# Changing a minibinder for a DUF2769 domain-containing protein

The target is a DUF2769 domain-containing protein from Methanomicrobiales.

Target sequence: MDRFETFMTGFRSLGHGARAESLADLEPECCCPECPTYNDCTEGAGERLYCLVGRSFGCVTEDLGCVCPGCAVHRELDLQYRDYCLKGPEAARRYERSLP

Starting minibinder: QPIELFIKYLLDVYDYELVKYYLNRFAHEDKSKLRRLVKAVKKKAKKEGDEEMYDLAKEFEDKYLNN

Every structure and every shift in binding described here comes from a computer prediction, with nothing measured at the bench.

## Mutant 1: L18F/H28K

Both changes sit in the binder's second helix, where Leu18 rests against the target's Ala91, Ala92 and Tyr95, and His28 against its Phe57. The mutant comes out behind the starting design in the prediction, so the start remains the parent sequence.

Phe18 keeps the alanines but loses Tyr95, and the binder's first helix lets go of target Leu99. Lys28 lands near target Arg55, a like charge. Either the bulkier ring or charge repulsion could be responsible.

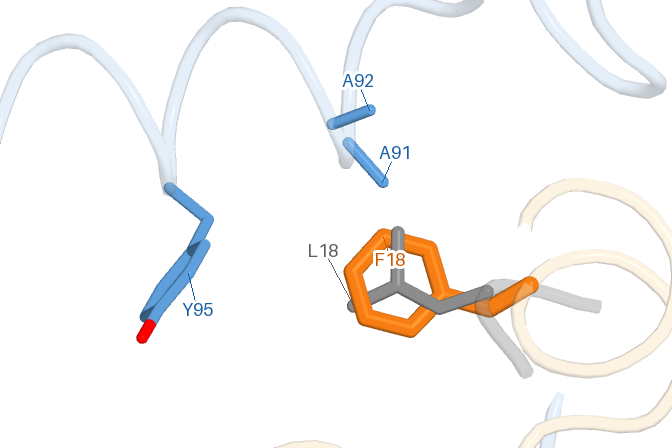
L18F, with the old side chain in gray, the new one in orange, and target Ala91, Ala92 and Tyr95 in blue. Each close-up shows one of several predicted models, with close polar atoms joined by dashes; the text counts only contacts that most of the models share.

## Mutant 2: V13I/E17Y/N24Q

Binder Val13, in the first helix, touches target Tyr95. In the second helix, Glu17 meets target Phe11 and Asn24 meets target Phe57. Predicted affinity increases, and this mutant becomes the parent sequence.

Tyr17 reaches across the target's Phe11, Leu23 and Val53, while Ile13 shifts to target Arg12 and Gln24 stays on Phe57. An aromatic ring plausibly suits that greasy patch better than a charged glutamate, though the three changes share the credit.

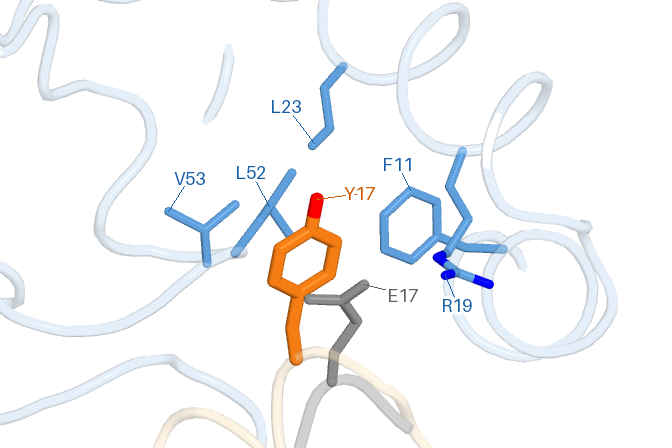
E17Y among target Phe11, Arg19, Leu23, Leu52 and Val53.

## Mutant 3: Y16V/Y21R/E52N

In the second helix, binder Tyr16 leans on target Arg19. Tyr21 nestles among the target's Arg55, Phe57, Gly88, Pro89 and Ala92 and hydrogen-bonds to its Lys87 backbone. Glu52, in the fourth helix, hydrogen-bonds to target His16 and forms a salt bridge with Arg19.

The mutant scores far below the parent sequence and cannot be placed reliably on the target. Putting arginine in a ring's niche beside Arg55 is one suspect, but the other changes may matter too.

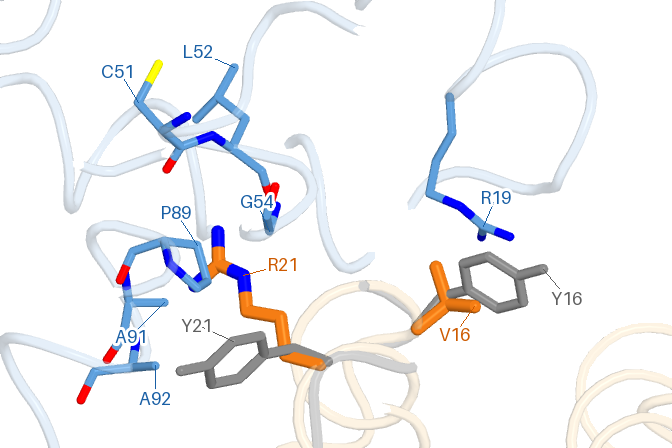
Y21R and Y16V laid onto the parent's pose, with target residues including Arg19, Pro89 and Ala92.

## Mutant 4: L18F

L18F now appears alone, in a parent whose Leu18 touches target Ala91 and Ala92. It is predicted to weaken binding and is dropped.

Phe18 keeps both alanines and even adds target Tyr95, so the contacts do not explain the loss. Perhaps a rigid ring fits this helix face less comfortably than leucine.

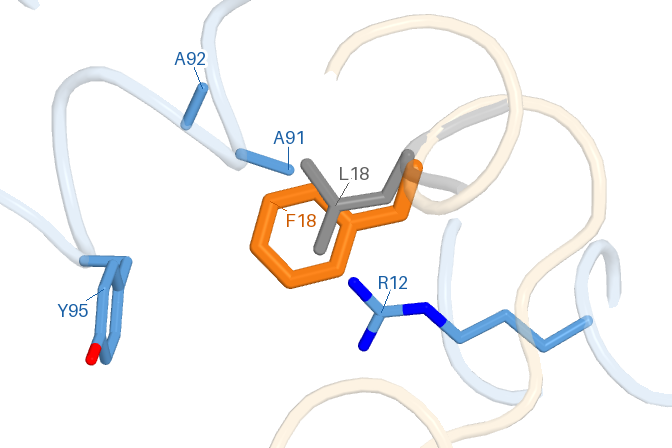
L18F beside target Arg12, Ala91, Ala92 and Tyr95.

## Mutant 5: D15N/L18N/R25K

Asp15, in the loop between the binder's first two helices, forms a salt bridge with target Arg12. In the second helix, Leu18 covers the target alanines, and Arg25 touches target Phe57 while pairing with Glu96. Predicted affinity decreases sharply, and the parent stays.

Both salt bridges vanish. Asn15 only grazes target Met8, and Lys25 sits near the positive Arg55. Asn18 gains a hydrogen bond to the Ala92 backbone, probably poor compensation for lost charge pairs and hydrophobic surface.

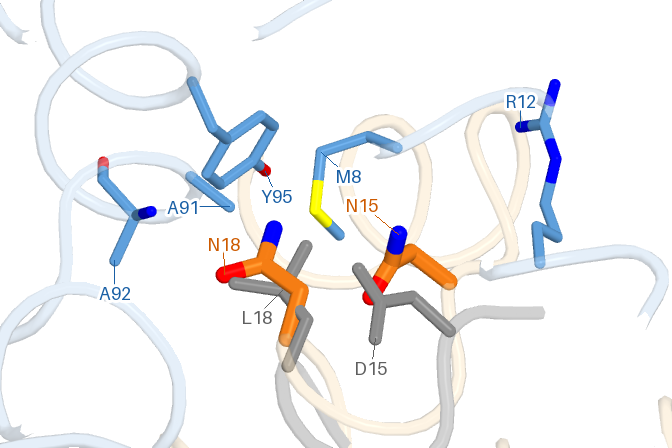
L18N and D15N with target Met8, Arg12, Ala91, Ala92 and Tyr95.

## Mutant 6: Y16F

This change removes the hydroxyl from binder Tyr16, which lies against target Arg19. It is predicted to be harmless, but brings no gain and is not kept.

Phe16 makes the same contact, suggesting that the hydroxyl contributes little.

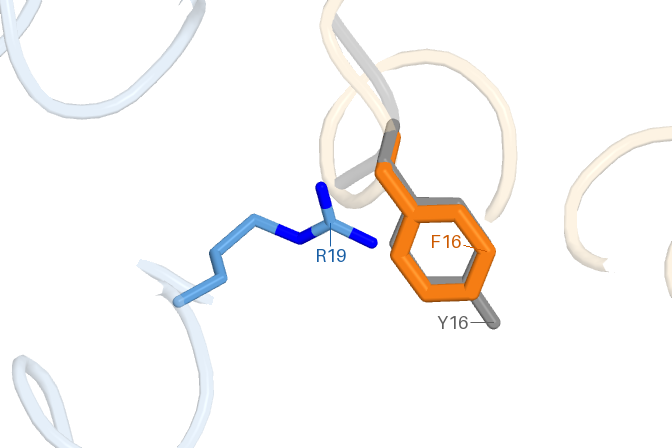
Y16F next to target Arg19.

## Mutant 7: Y9A/D15E

Binder Tyr9, in the first helix, touches target Tyr95, and Asp15 holds its salt bridge to target Arg12. The pair of changes comes out ahead in the prediction and is carried forward.

Glu15 gives up the salt bridge and lies along target Met8 and Arg12. Ala9 still touches Tyr95, while binder Phe6 and Leu10 gain backbone hydrogen bonds to it and Phe6 regains target Leu99. A smaller residue 9 may let the helix settle closer, and glutamate's extra reach may also help.

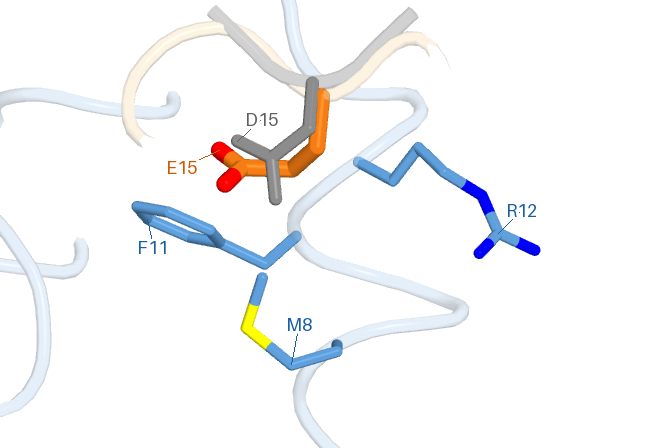
D15E with target Met8, Phe11 and Arg12.

## Mutant 8: E15K/H28Q

Binder Glu15, against target Met8 and Arg12, has its charge reversed, and His28, on target Phe57, becomes glutamine. Together they are predicted to be very harmful, and neither is kept.

Lys15 turns to pair with target Glu5, and Gln28 hydrogen-bonds to the Phe57 backbone. Meanwhile binder Tyr17 loses target Arg19, and Tyr21 loses its bond to target Lys87. Arg12 may repel the lysine, with the new bonds failing to repay the disturbance.

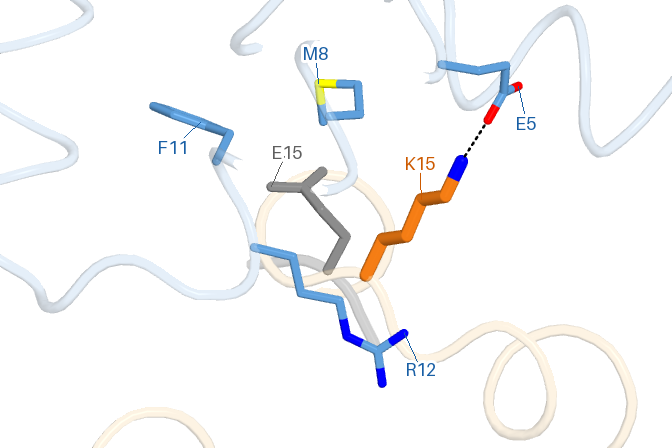
E15K with target Glu5, Met8, Phe11 and Arg12.

## Mutant 9: A9G

Binder Ala9 touches target Tyr95, and glycine strips away its methyl group. The mutant scores above the parent sequence and replaces it.

Gly9 hardly reaches Tyr95, and binder Tyr22 also loses touch with that ring. No new contact explains the gain. Glycine usually destabilizes a helix, but here the extra room around Tyr95 may outweigh that cost.

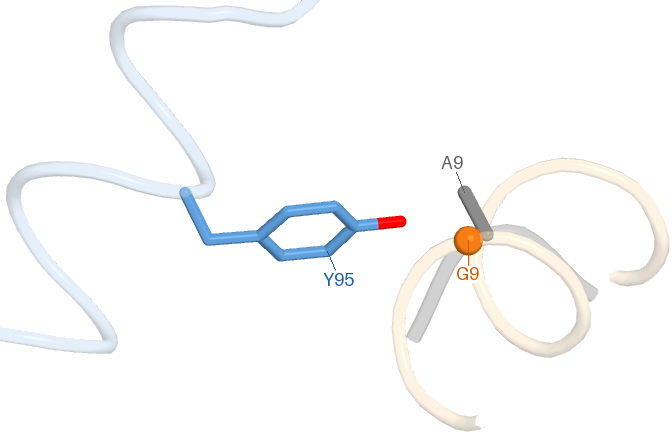
A9G beside target Tyr95.

## Mutant 10: L18P

Proline replaces binder Leu18, which sits on target Ala91 and Ala92. This is predicted to weaken binding greatly, so leucine stays.

Pro18 touches only Ala91, and the binder's Glu15 and Tyr17 lose target Phe11 and Arg19, respectively, although some new polar contacts form. Proline is short and lacks a backbone NH, so it probably both covers less surface and strains the second helix.

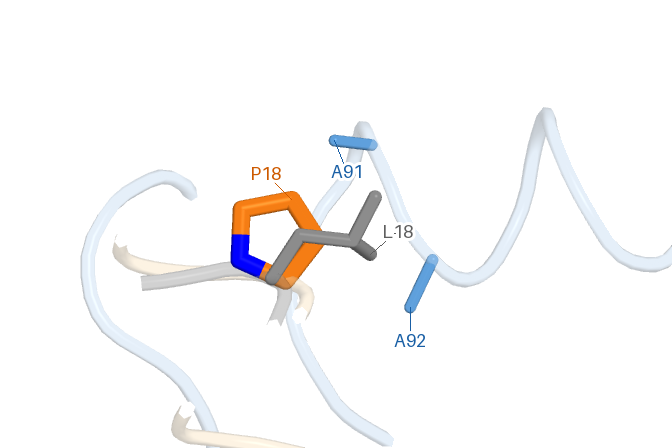
L18P against target Ala91 and Ala92.

## Mutant 11: Y17M

Binder Tyr17 spans the target's Phe11, Arg19, Leu23 and Val53. With methionine there, predicted affinity decreases, and the change is set aside.

Met17 holds Phe11 and Val53 but misses Arg19 and Leu23, and binder Tyr21 loses its hydrogen bond to target Lys87. Being hydrophobic seems insufficient, as the patch appears to reward tyrosine's breadth.

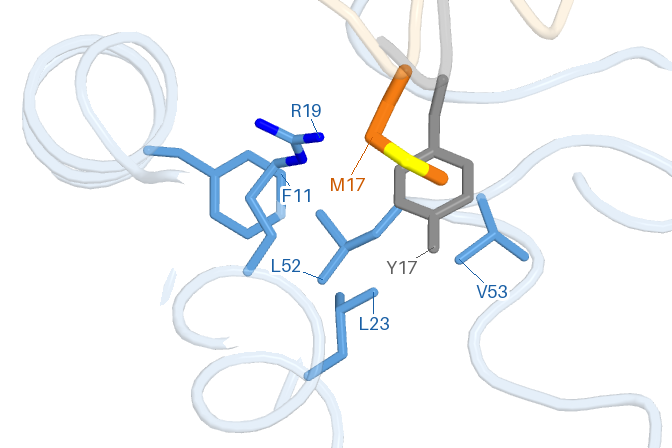
Y17M among target Phe11, Arg19, Leu23, Leu52 and Val53.

## Mutant 12: Y22R/H28E

In the second helix, binder Tyr22 touches target Ala92 and hydrogen-bonds to Glu96, while His28 now just brushes target Arg55. The mutant falls far behind in the prediction and is discarded.

No dependable binding arrangement emerges. On paper, each new charge complements a nearby target residue, but that may not make up for losing the tyrosine ring. The two effects cannot be separated.

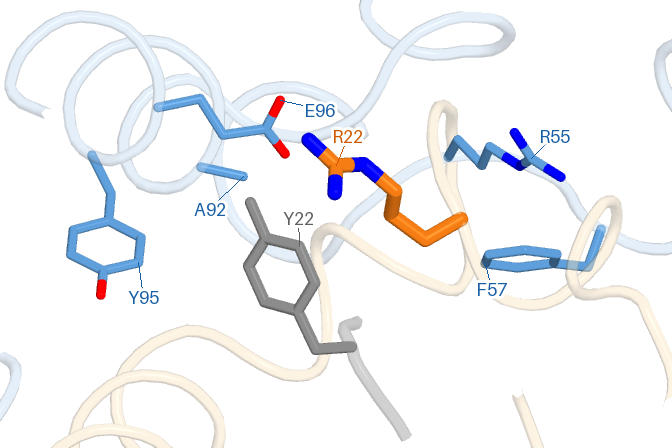
Y22R laid onto the parent's pose, with target Arg55, Phe57, Ala92, Tyr95 and Glu96.

## Mutant 13: E15Y/V19Y

Binder Glu15 now lies against target Met8, Phe11 and Arg12, whereas Val19, in the second helix, has no consistent target partner. The double tyrosine mutant scores far below the parent sequence, which stands.

Its position on the target is too uncertain to read contacts from. The rings might crowd the interface or disturb the binder's own fold.

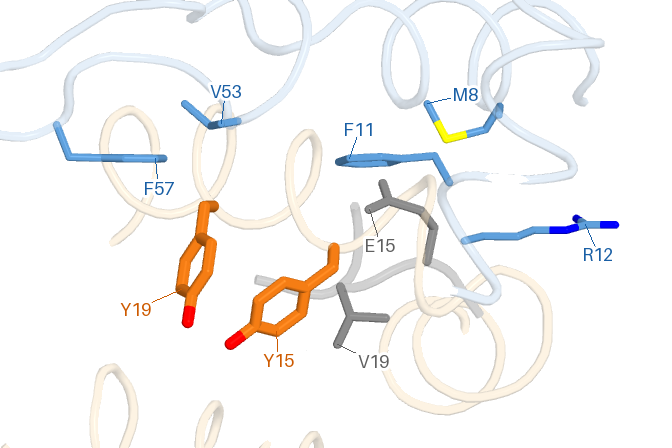
E15Y and V19Y laid onto the parent's pose, with target Met8, Phe11, Arg12, Val53 and Phe57.

## Mutant 14: G9A/E15Q

Binder Gly9, at the edge of target Tyr95, gets its methyl back, and Glu15, on target Met8, Phe11 and Arg12, loses its charge. Predicted affinity decreases steeply, and both changes are dropped.

Ala9 touches Tyr95 again. Gln15 hydrogen-bonds to the Met8 backbone but leaves Phe11 and Arg12. Undoing A9G probably explains part of the loss, and its size suggests that a negative charge near Arg12 matters even without a salt bridge.

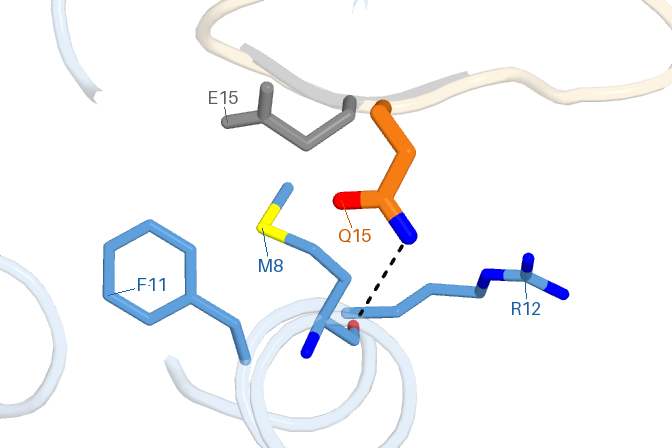
E15Q with target Met8, Phe11 and Arg12.

## Mutant 15: Y17I/Y21H

Binder Tyr17 covers the patch around target Phe11, and Tyr21 fits between the target loops carrying Phe57 and Pro89. Replacing both is predicted to be strongly harmful, so the tyrosines remain.

Ile17 reaches only target Phe11 and Leu52. His21 keeps target Arg55, Pro89 and Ala92 but loses Phe57, Gly88 and the Lys87 hydrogen bond. Both smaller side chains likely underfill their sites.

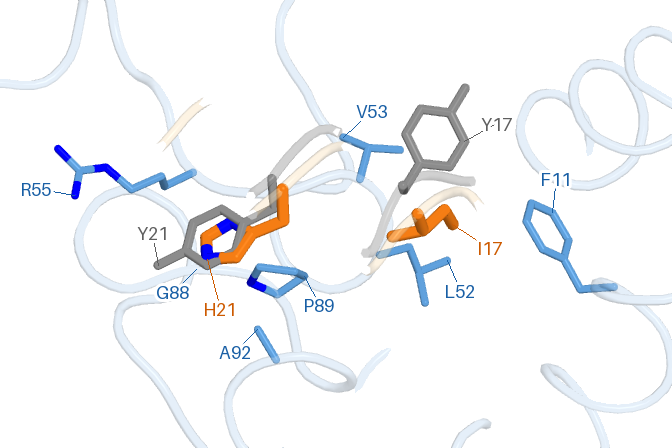
Y21H and Y17I with target residues including Phe11, Leu52, Arg55, Pro89 and Ala92.

## Mutant 16: F6H/E52A

Binder Phe6 contacts target Tyr95 and Leu99, with a backbone hydrogen bond to Tyr95. Glu52 bonds to target His16 and Arg19. The mutant comes out behind in the prediction and is not adopted.

His6 adds a hydrogen bond to Tyr95 but loses Leu99, and binder Leu10 loses its backbone bond to Tyr95. Ala52 still touches His16, without the hydrogen bond or salt bridge. Either change could carry the cost.

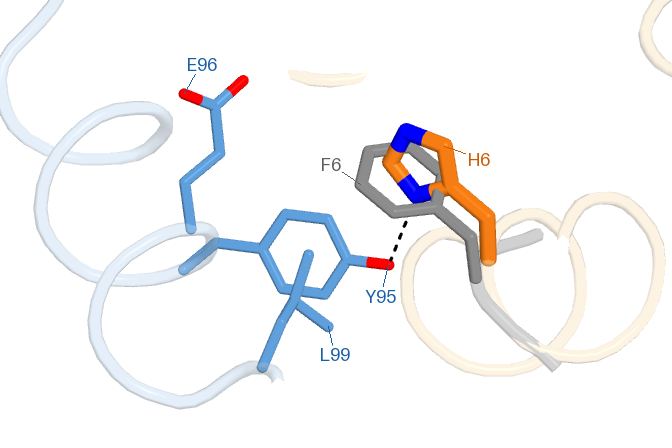
F6H near target Tyr95, Glu96 and Leu99.

## Mutant 17: F6H

Here only binder Phe6, the partner of target Tyr95 and Leu99, changes. Histidine is predicted to weaken binding, and the parent is retained.

His6 keeps its backbone hydrogen bond but no longer nestles against either residue, and binder Leu10 again loses its bond to Tyr95. F6H is thus enough for a predicted loss, probably because a smaller, polar ring suits this hydrophobic spot less well. The effect of E52A remains unresolved.

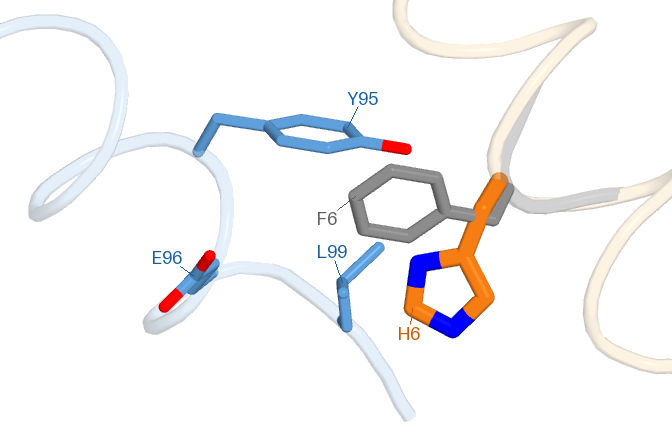
F6H alone, with target Tyr95, Glu96 and Leu99.

## Mutant 18: Q24K

Binder Gln24 rests on target Phe57. The lysine version scores below the parent sequence, so glutamine stays.

Lys24 still touches Phe57, but binder Tyr21 loses its hydrogen bond to target Lys87. Added positive charge may be unwelcome near the target loop carrying Arg55, although no direct repulsion is seen.

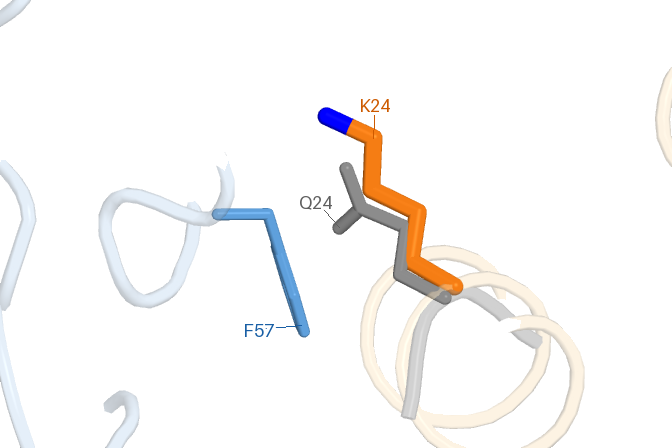
Q24K beside target Phe57.

## The final design and what the target wants

The best design overall is mutant 9, which carries Y9G/V13I/D15E/E17Y/N24Q. It comes out far ahead of the start in the prediction, and its interface is modelled with confidence.

Final sequence: QPIELFIKGLLDIYEYYLVKYYLQRFAHEDKSKLRRLVKAVKKKAKKEGDEEMYDLAKEFEDKYLNN

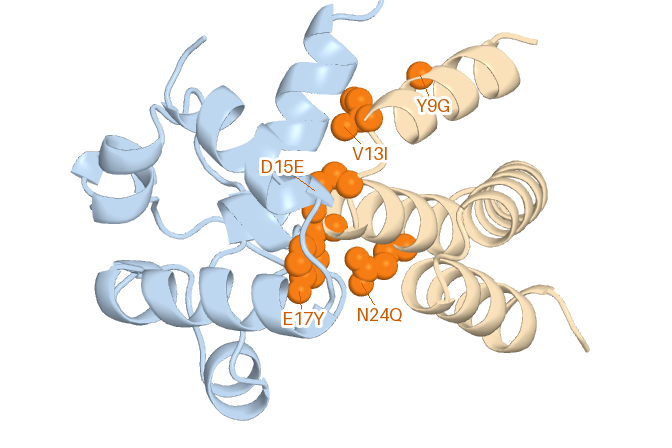
The final complex, with the target in pale blue, the binder in pale orange and the side chains that differ from the start as orange spheres.

The predictions favor a second helix that presents broad aromatic side chains. Binder Tyr17 covers target Phe11, Arg19, Leu23 and Val53, and outperforms methionine. Tyr21 fills the niche by target Phe57 and Pro89, and Tyr22 bonds to target Glu96, though these two are only changed alongside other positions. Leucine is preferred at 18, over target Ala91 and Ala92, and neutral glutamine beats lysine at 24. Binder Arg25 and Glu52 supply salt bridges whose separate value is untested, while position 16 accepts tyrosine or phenylalanine.

Around target Tyr95, the favored first helix has a hydrophobic ring at 6, minimal bulk at 9, and backbone hydrogen bonds from 6 and 10. In the binder's loop, the predictions lean toward an acidic residue at 15, near target Arg12. Every mutant lacking one does much worse, though each carries other changes too.

They argue against phenylalanine or proline at 18, histidine at 6, and trading away the rings at 17, 21 and 22. More tentatively, they disfavor new positive charge near target Arg12 or Arg55. An extra hydrogen bond is no guarantee of progress, since several mutants gain one while losing close packing and still fall behind.